Mutating a nanobody against an imine deaminase

The target is a reactive intermediate/imine deaminase from Actinomycetes. All structures and binding effects described here are computed, and none is measured.

Target sequence: MEKLTSNELPRPAGPYSHVVVANGFAFTAGFGPHDPVTGELPDGIEAQTEAVIRNVERALAAVNLDLSSVVKVTAHLADLADFAAYNRVYERMFPAPYPVRTTVGSQLSGFLVEIDVVAALPQ

Starting nanobody: QVQLVESGGGLVQAEGSLRLSCLVSGDVLRNAGAGWYRQAPGKQREFVARILISGFIEYADSVRGRFTISKDNSKKTLYLQMGSLQPEDTAVYYCRLVYRGLYWGQGTQVTVSS

This is the structural model for those sequences.
Amino acid sequence: MEKLTSNELPRPAGPYSHVVVANGFAFTAGFGPHDPVTGELPDGIEAQTEAVIRNVERALAAVNLDLSSVVKVTAHLADLADFAAYNRVYERMFPAPYPVRTTVGSQLSGFLVEIDVVAALPQ
Amino acid sequence: QVQLVESGGGLVQAEGSLRLSCLVSGDVLRNAGAGWYRQAPGKQREFVARILISGFIEYADSVRGRFTISKDNSKKTLYLQMGSLQPEDTAVYYCRLVYRGLYWGQGTQVTVSS
């Protein structure tokens, strides 16, 4: 089991790892849409969804994986009225065949979307 | 399990070139994620170049345009071609493989003199 942080990602906002590898899976932290260098947030749900998925990609790349490795996605939206716009960006960025997914409404601190994933290592 | 053996390091003058090799045991390189990292004295290990599981290639900004990562599945070898070497490239270079788990080689020293 390995617990990793990467300087390619936004600095953790608390006591957690960016990625944990265990038993043939990689588990990511939840990522908001923060720029990894500036911490800035883009405006609007579509730009924020893209930024979140880019942070997920950076986390996966730290263990040489990409979105095609993802088996499970958990997404949190500040407002479920944004589902269609979030889903449009998600469909553009994730390759088919798609992972399993749960999307829920959640109270988020200052941004519109947060995503964590589980990915499978090659076998 | 999977073993990684790096070679090709050494002493080279600035602006010179080296080619690093990482021999991978078994027939696993074809389907693995792979990459090179380096660690200079007193610094943290840093990313240099990687091939993602999809085949997409990424480079650290400090080496883009000077280094090339490649693999030869028939020879079970991951390569790092290093050109236009500078003293700042001096480090121990480590091969990394992602296949059922995370693997590191023991490293090969690269020293670039002025």
């Amino acid at each position: 089991m390995e617990k990793l942080t990467s300087n390619e990602l936004p600095r953790p906002a608390g006591p957690y790892s960016h990625v944990v590898v265990a038993n043939g899976f990689a588990f990511t932290a939840g990522f908001g849409p923060h720029d990894p260098v500036t911490g800035e947030l883009p405006d609007g749900i579509e730009a924020q969804t893209e930024a979140v998925i880019r942070n997920v990609e950076r986390a996966l790349a730290a263990v040489n994986l990409d979105l095609s490795s993802v088996v499970k996605v958990t997404a949190h939206l500040a407002d479920l009225a944004d589902f269609a716009a979030y889903n449009r960006v998600y469909e553009r960025m994730f390759p088919a065949p798609y992972p399993v997914r749960t999307t829920v409404g959640s109270q988020l601190s200052g941004f519109l979307v947060e995503i964590d994933v589980v990915a499978a290592l090659p076998q | 399990q999977v073993q990684l053996v790096e070679s090709g390091g050494g002493l080279v003058q600035a602006e010179g070139s080296l080619r690093l090799s990482c021999l991978v045991s078994g027939d696993v390189l074809r389907n693995a994620g792979a990459g090179w990292y380096r660690q200079a004295p007193g610094k943290q290990r840093e990313f240099v170049a990687r091939i993602l599981i999809s085949g997409f290639i990424e480079y650290a900004d400090s080496v883009r345009g000077r280094f090339t990562i490649s693999k030869d599945n028939s020879k079970k070898t991951l390569y790092l071609q290093m050109g236009s070497l500078q003293p700042e490239d001096t480090a121990v270079y480590y091969c990394r493989l992602v296949y059922r788990g995370l693997y590191w080689g023991q490293g090969t020293q690269v020293t670039v003199s002025s």

Numbering runs sequentially along each chain, with no antibody scheme. The nanobody sits on a helix end and the loop after it (target A61 to D66), and on the target's tail (L121 to Q123). Its CDR2 covers the helix and loop and reaches target E8, while A34 in CDR1 hydrogen-bonds to target N64. CDR3 lies along the tail and extends to target E2 and V21. Each candidate mutates the best nanobody so far, called the reference, which at first is the starting design.

What does G33→T + R100→I do? Computed binding goes down sharply, and the model cannot place the nanobody reliably. In the reference, G33 only grazes target N64 and P122, while R100 makes a backbone hydrogen bond with target P122 and rests against Q123. This pair cannot show which mutation is responsible.

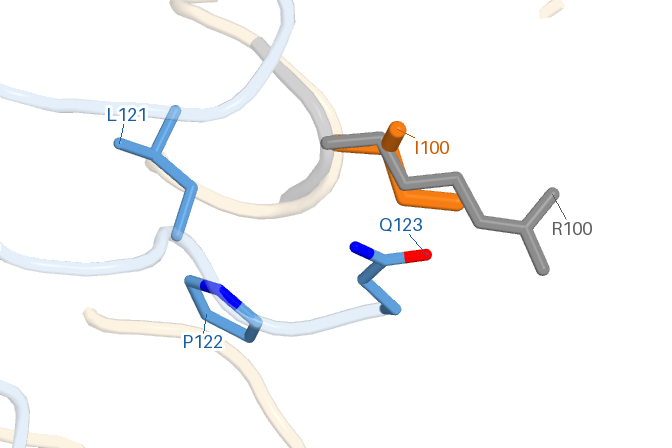
R100→I on the reference pose beside target L121, P122 and Q123, with the old side chain gray, the new one orange and the target blue. These views use one predicted model apiece and draw its polar contacts as dashes; the text counts only contacts that most of the models share.

How does L102→V in CDR3 fare? It brings a large predicted loss, with no dependable binding position. The leucine lies against target E2, V21 and V63. Valine is just as nonpolar but shorter, and may not fit this largely hydrophobic patch.

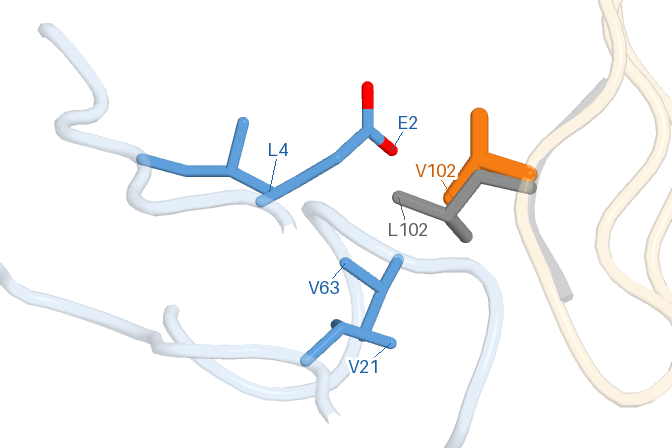
L102→V on the reference pose, with target E2, L4, V21 and V63.

What about L52→S in CDR2? The candidate is far less likely to bind, by the model, and its placement is uncertain. L52 covers target A61 and N64, and a small polar serine would probably leave that surface bare.

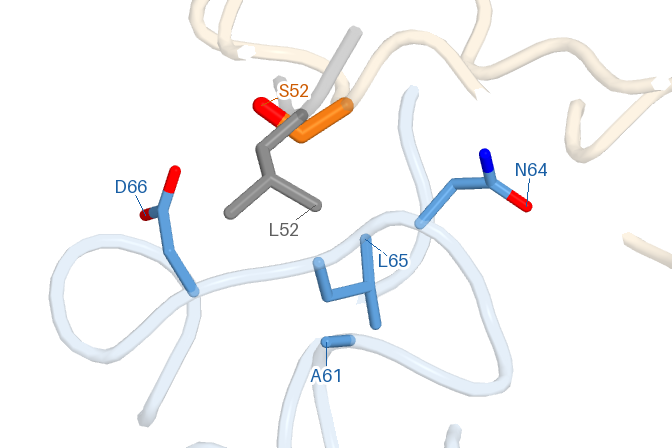
L52→S with target A61, N64, L65 and D66.

What comes of S54→T + L102→Y? The pair underperforms badly in silico and finds no convincing position. S54 hydrogen-bonds to target D66 through both backbone and side chain. Threonine adds a branch there, while tyrosine brings a large ring to the leucine's patch. Either could be at fault.

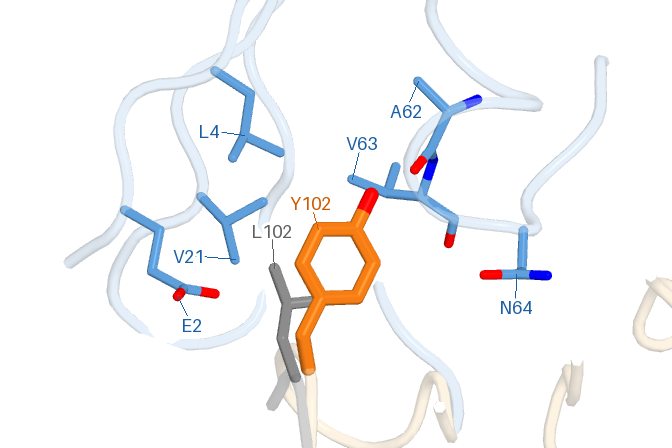
L102→Y on the reference pose, with target E2, V21, V63 and their neighbours.

How does the model respond to G33→A + R50→W? Computed binding drops steeply, leaving no trustworthy complex. R50 forms a salt bridge with target E8 and both touches A61 and hydrogen-bonds to its backbone. Tryptophan cannot supply the charge, though the added methyl at binder position 33 may also matter.

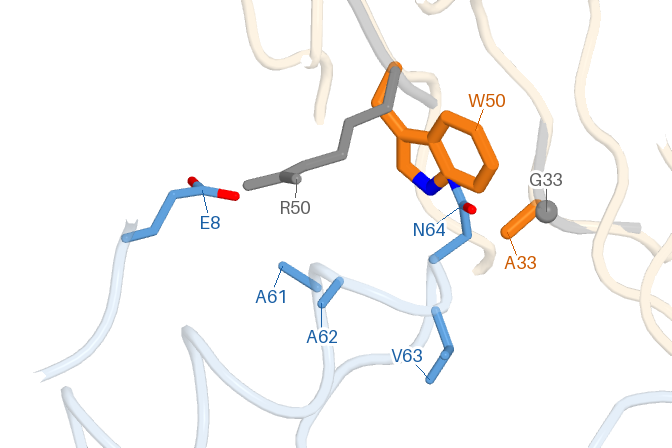
R50→W + G33→A on the reference pose, with target E8 and A61 to N64.

And R50→F alone? The predicted loss is large, and the docking is again unreliable. Phenylalanine offers neither a charge for target E8 nor a side-chain donor for the A61 backbone, suggesting that bulk cannot stand in for arginine's polar bonds.

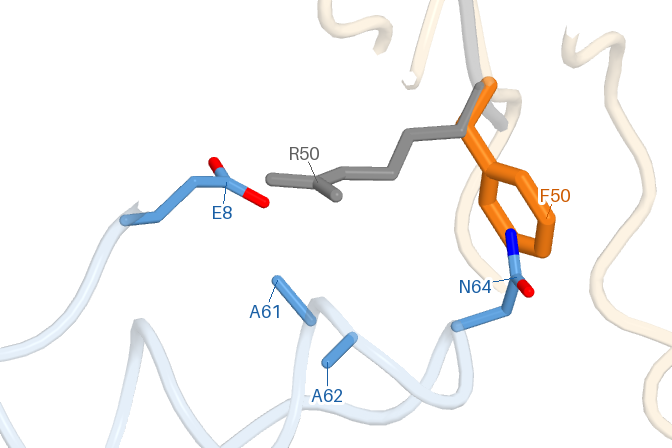
R50→F on the reference pose, with target E8, A61, A62 and N64.

Where does R50→P + L102→M lead? Computed binding goes far down, and the model settles on no clear arrangement. Proline removes the charge facing target E8 and constrains the backbone, while methionine replaces a branched side chain with a flexible one. Their effects cannot be separated.

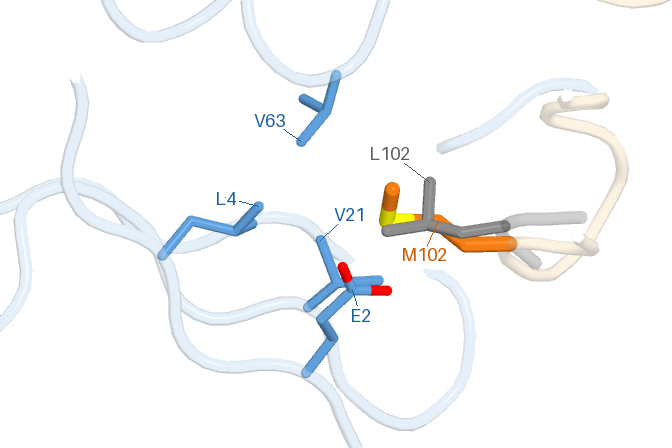
L102→M with target E2, L4, V21 and V63.

What does R100→I do by itself? It underperforms heavily in silico, with no reliable placement, so this mutation needs no help from G33→T to cause a loss. Isoleucine branches close to the backbone and might disturb the hydrogen bond to target P122. It is also a less natural neighbour for polar Q123.

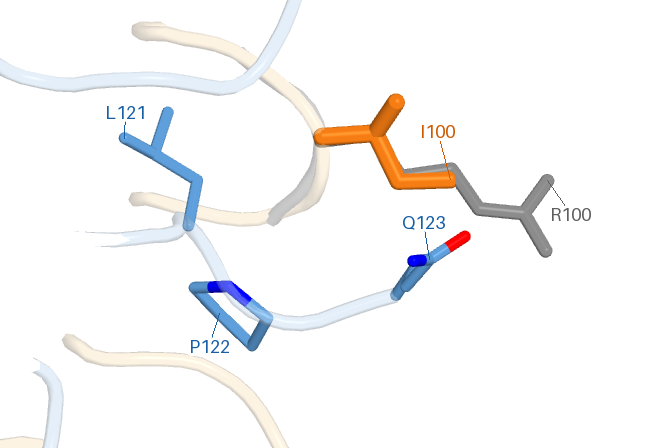
R100→I with target L121, P122 and Q123.

How does I53→G in CDR2 turn out? The model finds it much less likely to bind and cannot position it with confidence. I53 makes a backbone hydrogen bond with target N64 and nestles against L65 and P122. Glycine could keep the bond but has no side chain to bridge loop and tail.

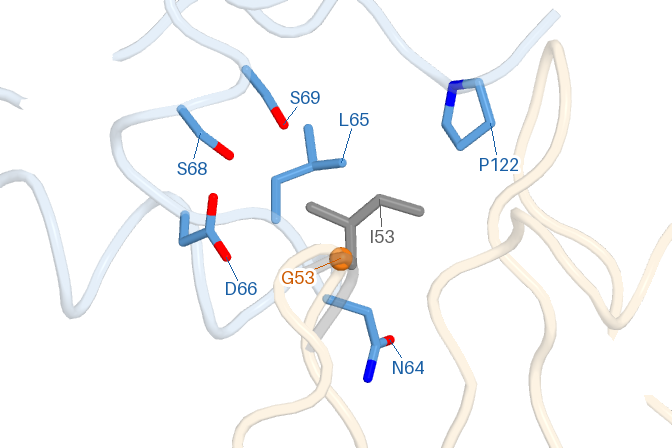
I53→G with target N64, L65, D66, S69 and P122.

What happens with L52→T + I53→R? There is a large predicted loss and no credible docked structure. Two hydrophobic side chains become polar together, one over target A61 and N64, the other against L65 and P122. Both changes plausibly contribute.

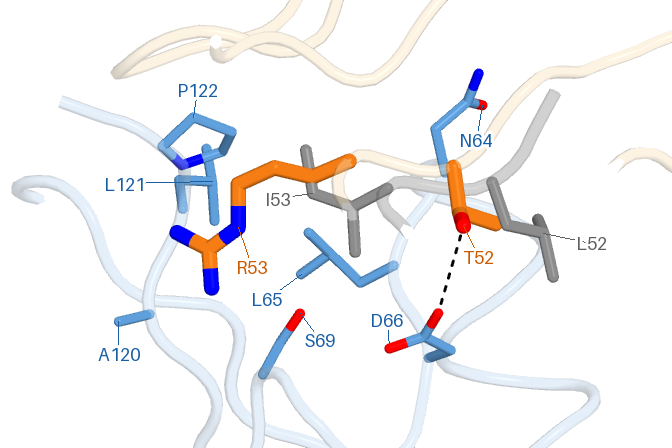
L52→T + I53→R with target N64, L65, D66, L121 and P122.

What is the effect of E58→N in CDR2? Computed binding goes up, and this candidate becomes the reference. Both the old and new residues merely brush target A61, so the contacts do not explain the gain. Removing a negative charge may suit a site that includes acidic E8 and D66.

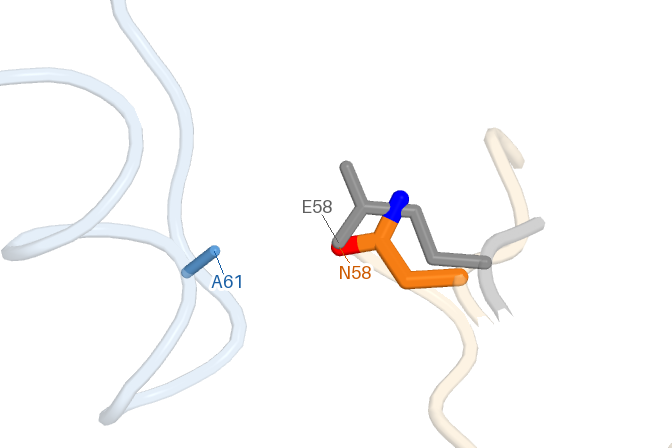
E58→N with target A61.

How does I53→H + Y99→F compare? It is less likely to bind, by the model. H53 keeps the backbone bond with target N64 and the contact with P122 but loses L65. F99 still lies on target P122 and Q123, without the hydrogen bond that Y99 makes to the Q123 backbone in the reference. Binder R50 gains contact with target N64, evidently too little to compensate.

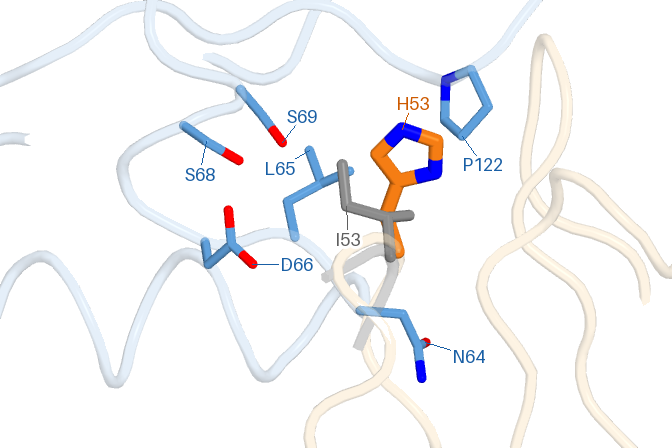
I53→H with target N64, L65, D66, S69 and P122.

What follows from S54→G + Y99→W? The result is a predicted gain, and both mutations enter the reference. G54 keeps the backbone hydrogen bond to target D66 and gives up the side-chain one. W99 stays against target P122 and Q123 but lacks tyrosine's hydrogen bond. A broader ring on the proline, or a freer loop at the glycine, may outweigh those losses, but neither mutation can be credited alone.

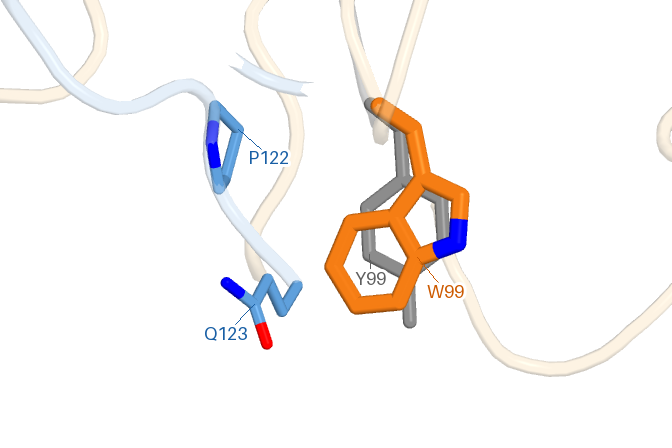
Y99→W with target P122 and Q123.

What does the model make of L102→I? Computed binding falls a long way, and the nanobody's position becomes uncertain. Isoleucine matches leucine in size and differs in where it branches. With the valine result, this suggests that the patch around target V21 selects for shape as well as hydrophobicity.

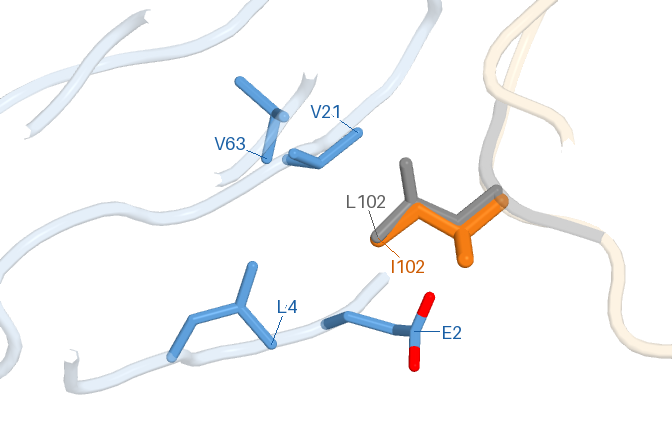
L102→I on the reference pose, with target E2, L4, V21 and V63.

How does F56→K in CDR2 perform? It outperforms the reference in silico and takes its place. Neither residue keeps steady contact with the target, so the interface offers no direct explanation. Lysine may suit a solvent-facing position better, or add helpful charge towards the acidic site.

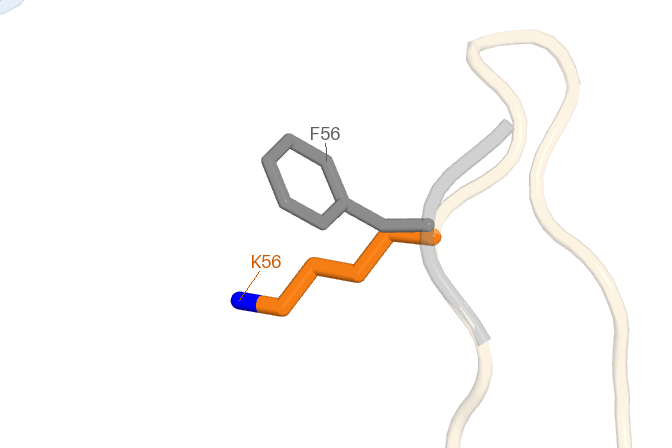
A close-up of F56→K, with no target residue near enough to be drawn.

What results from L52→W? The predicted loss is large. Tryptophan retains target A61 and N64 and adds L65 and D66, and binder R50 picks up contact with N64. However, R50 loses its salt bridge to target E8 and its packing on A61, and binder A34 loses its hydrogen bond to N64. The big ring seems to gain contacts by displacing better ones.

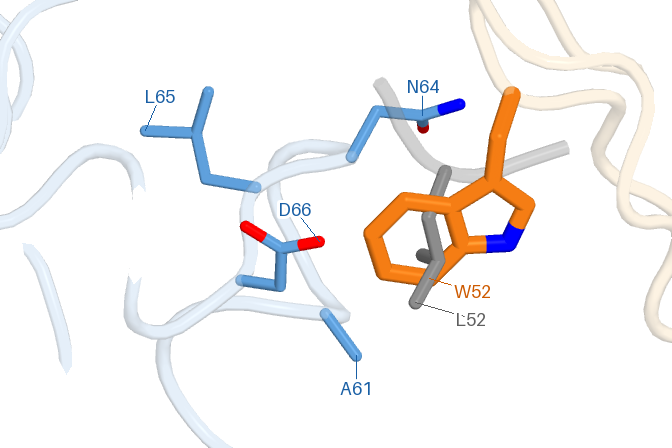
L52→W with target A61, N64, L65 and D66.

What about I53→S? By the model, it is far less likely to bind. Serine keeps the backbone bond with target N64 and adds a hydrogen bond to S69, but no longer covers L65 or P122. The reference's hydrogen bonds from binder I51 and R96 to target N64 also disappear. Hydrophobic filling here apparently helps hold the neighbouring bonds together.

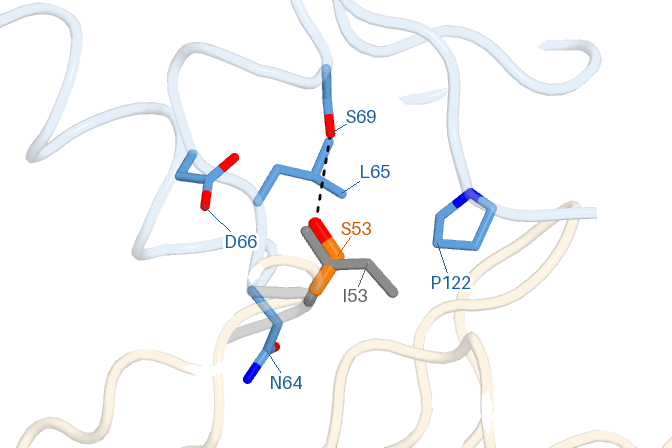
I53→S with target N64, L65, D66, S69 and P122.

How does I53→M fare? Computed binding goes down. Methionine keeps the backbone bond with target N64 and touches both L65 and P122, so the contacts leave the loss unexplained. Its flexible chain may fill the space less snugly than isoleucine.

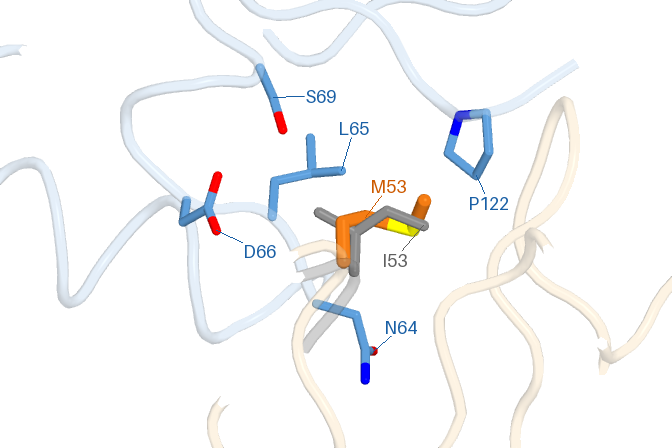
I53→M with target N64, L65, D66, S69 and P122.

The best design overall carries S54→G + F56→K + E58→N + Y99→W. It far outperforms the starting nanobody in silico, and its interface is modelled with confidence.

Final nanobody: QVQLVESGGGLVQAEGSLRLSCLVSGDVLRNAGAGWYRQAPGKQREFVARILIGGKINYADSVRGRFTISKDNSKKTLYLQMGSLQPEDTAVYYCRLVWRGLYWGQGTQVTVSS

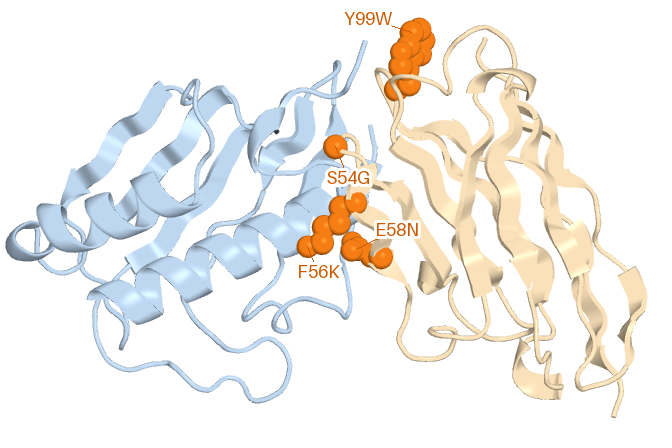
The final complex, with the target pale blue, the nanobody pale orange and the mutated side chains as orange spheres.

What does this target want from a binder? The predictions favor a network of hydrogen bonds around target N64, supplied by the backbones of binder A34, I51 and I53 and by R96, which also bonds to target A62. They favor arginine at binder position 50 for target E8 and A61, and arginine over isoleucine at 100 beside the tail. Hydrophobic side chains of the right shape complete the interface: L52 on target A61 and N64, I53 against L65 and P122, V98 on V63, N64 and L121, and L102 on E2 and V21.

The predicted gains come from the margins, with asparagine at binder position 58, lysine at 56, and glycine at 54 paired with tryptophan at 99. The model argues against removing the charge at 50, shrinking or enlarging L52, putting a small or polar residue at 53, and even conservative swaps at 53 and 102.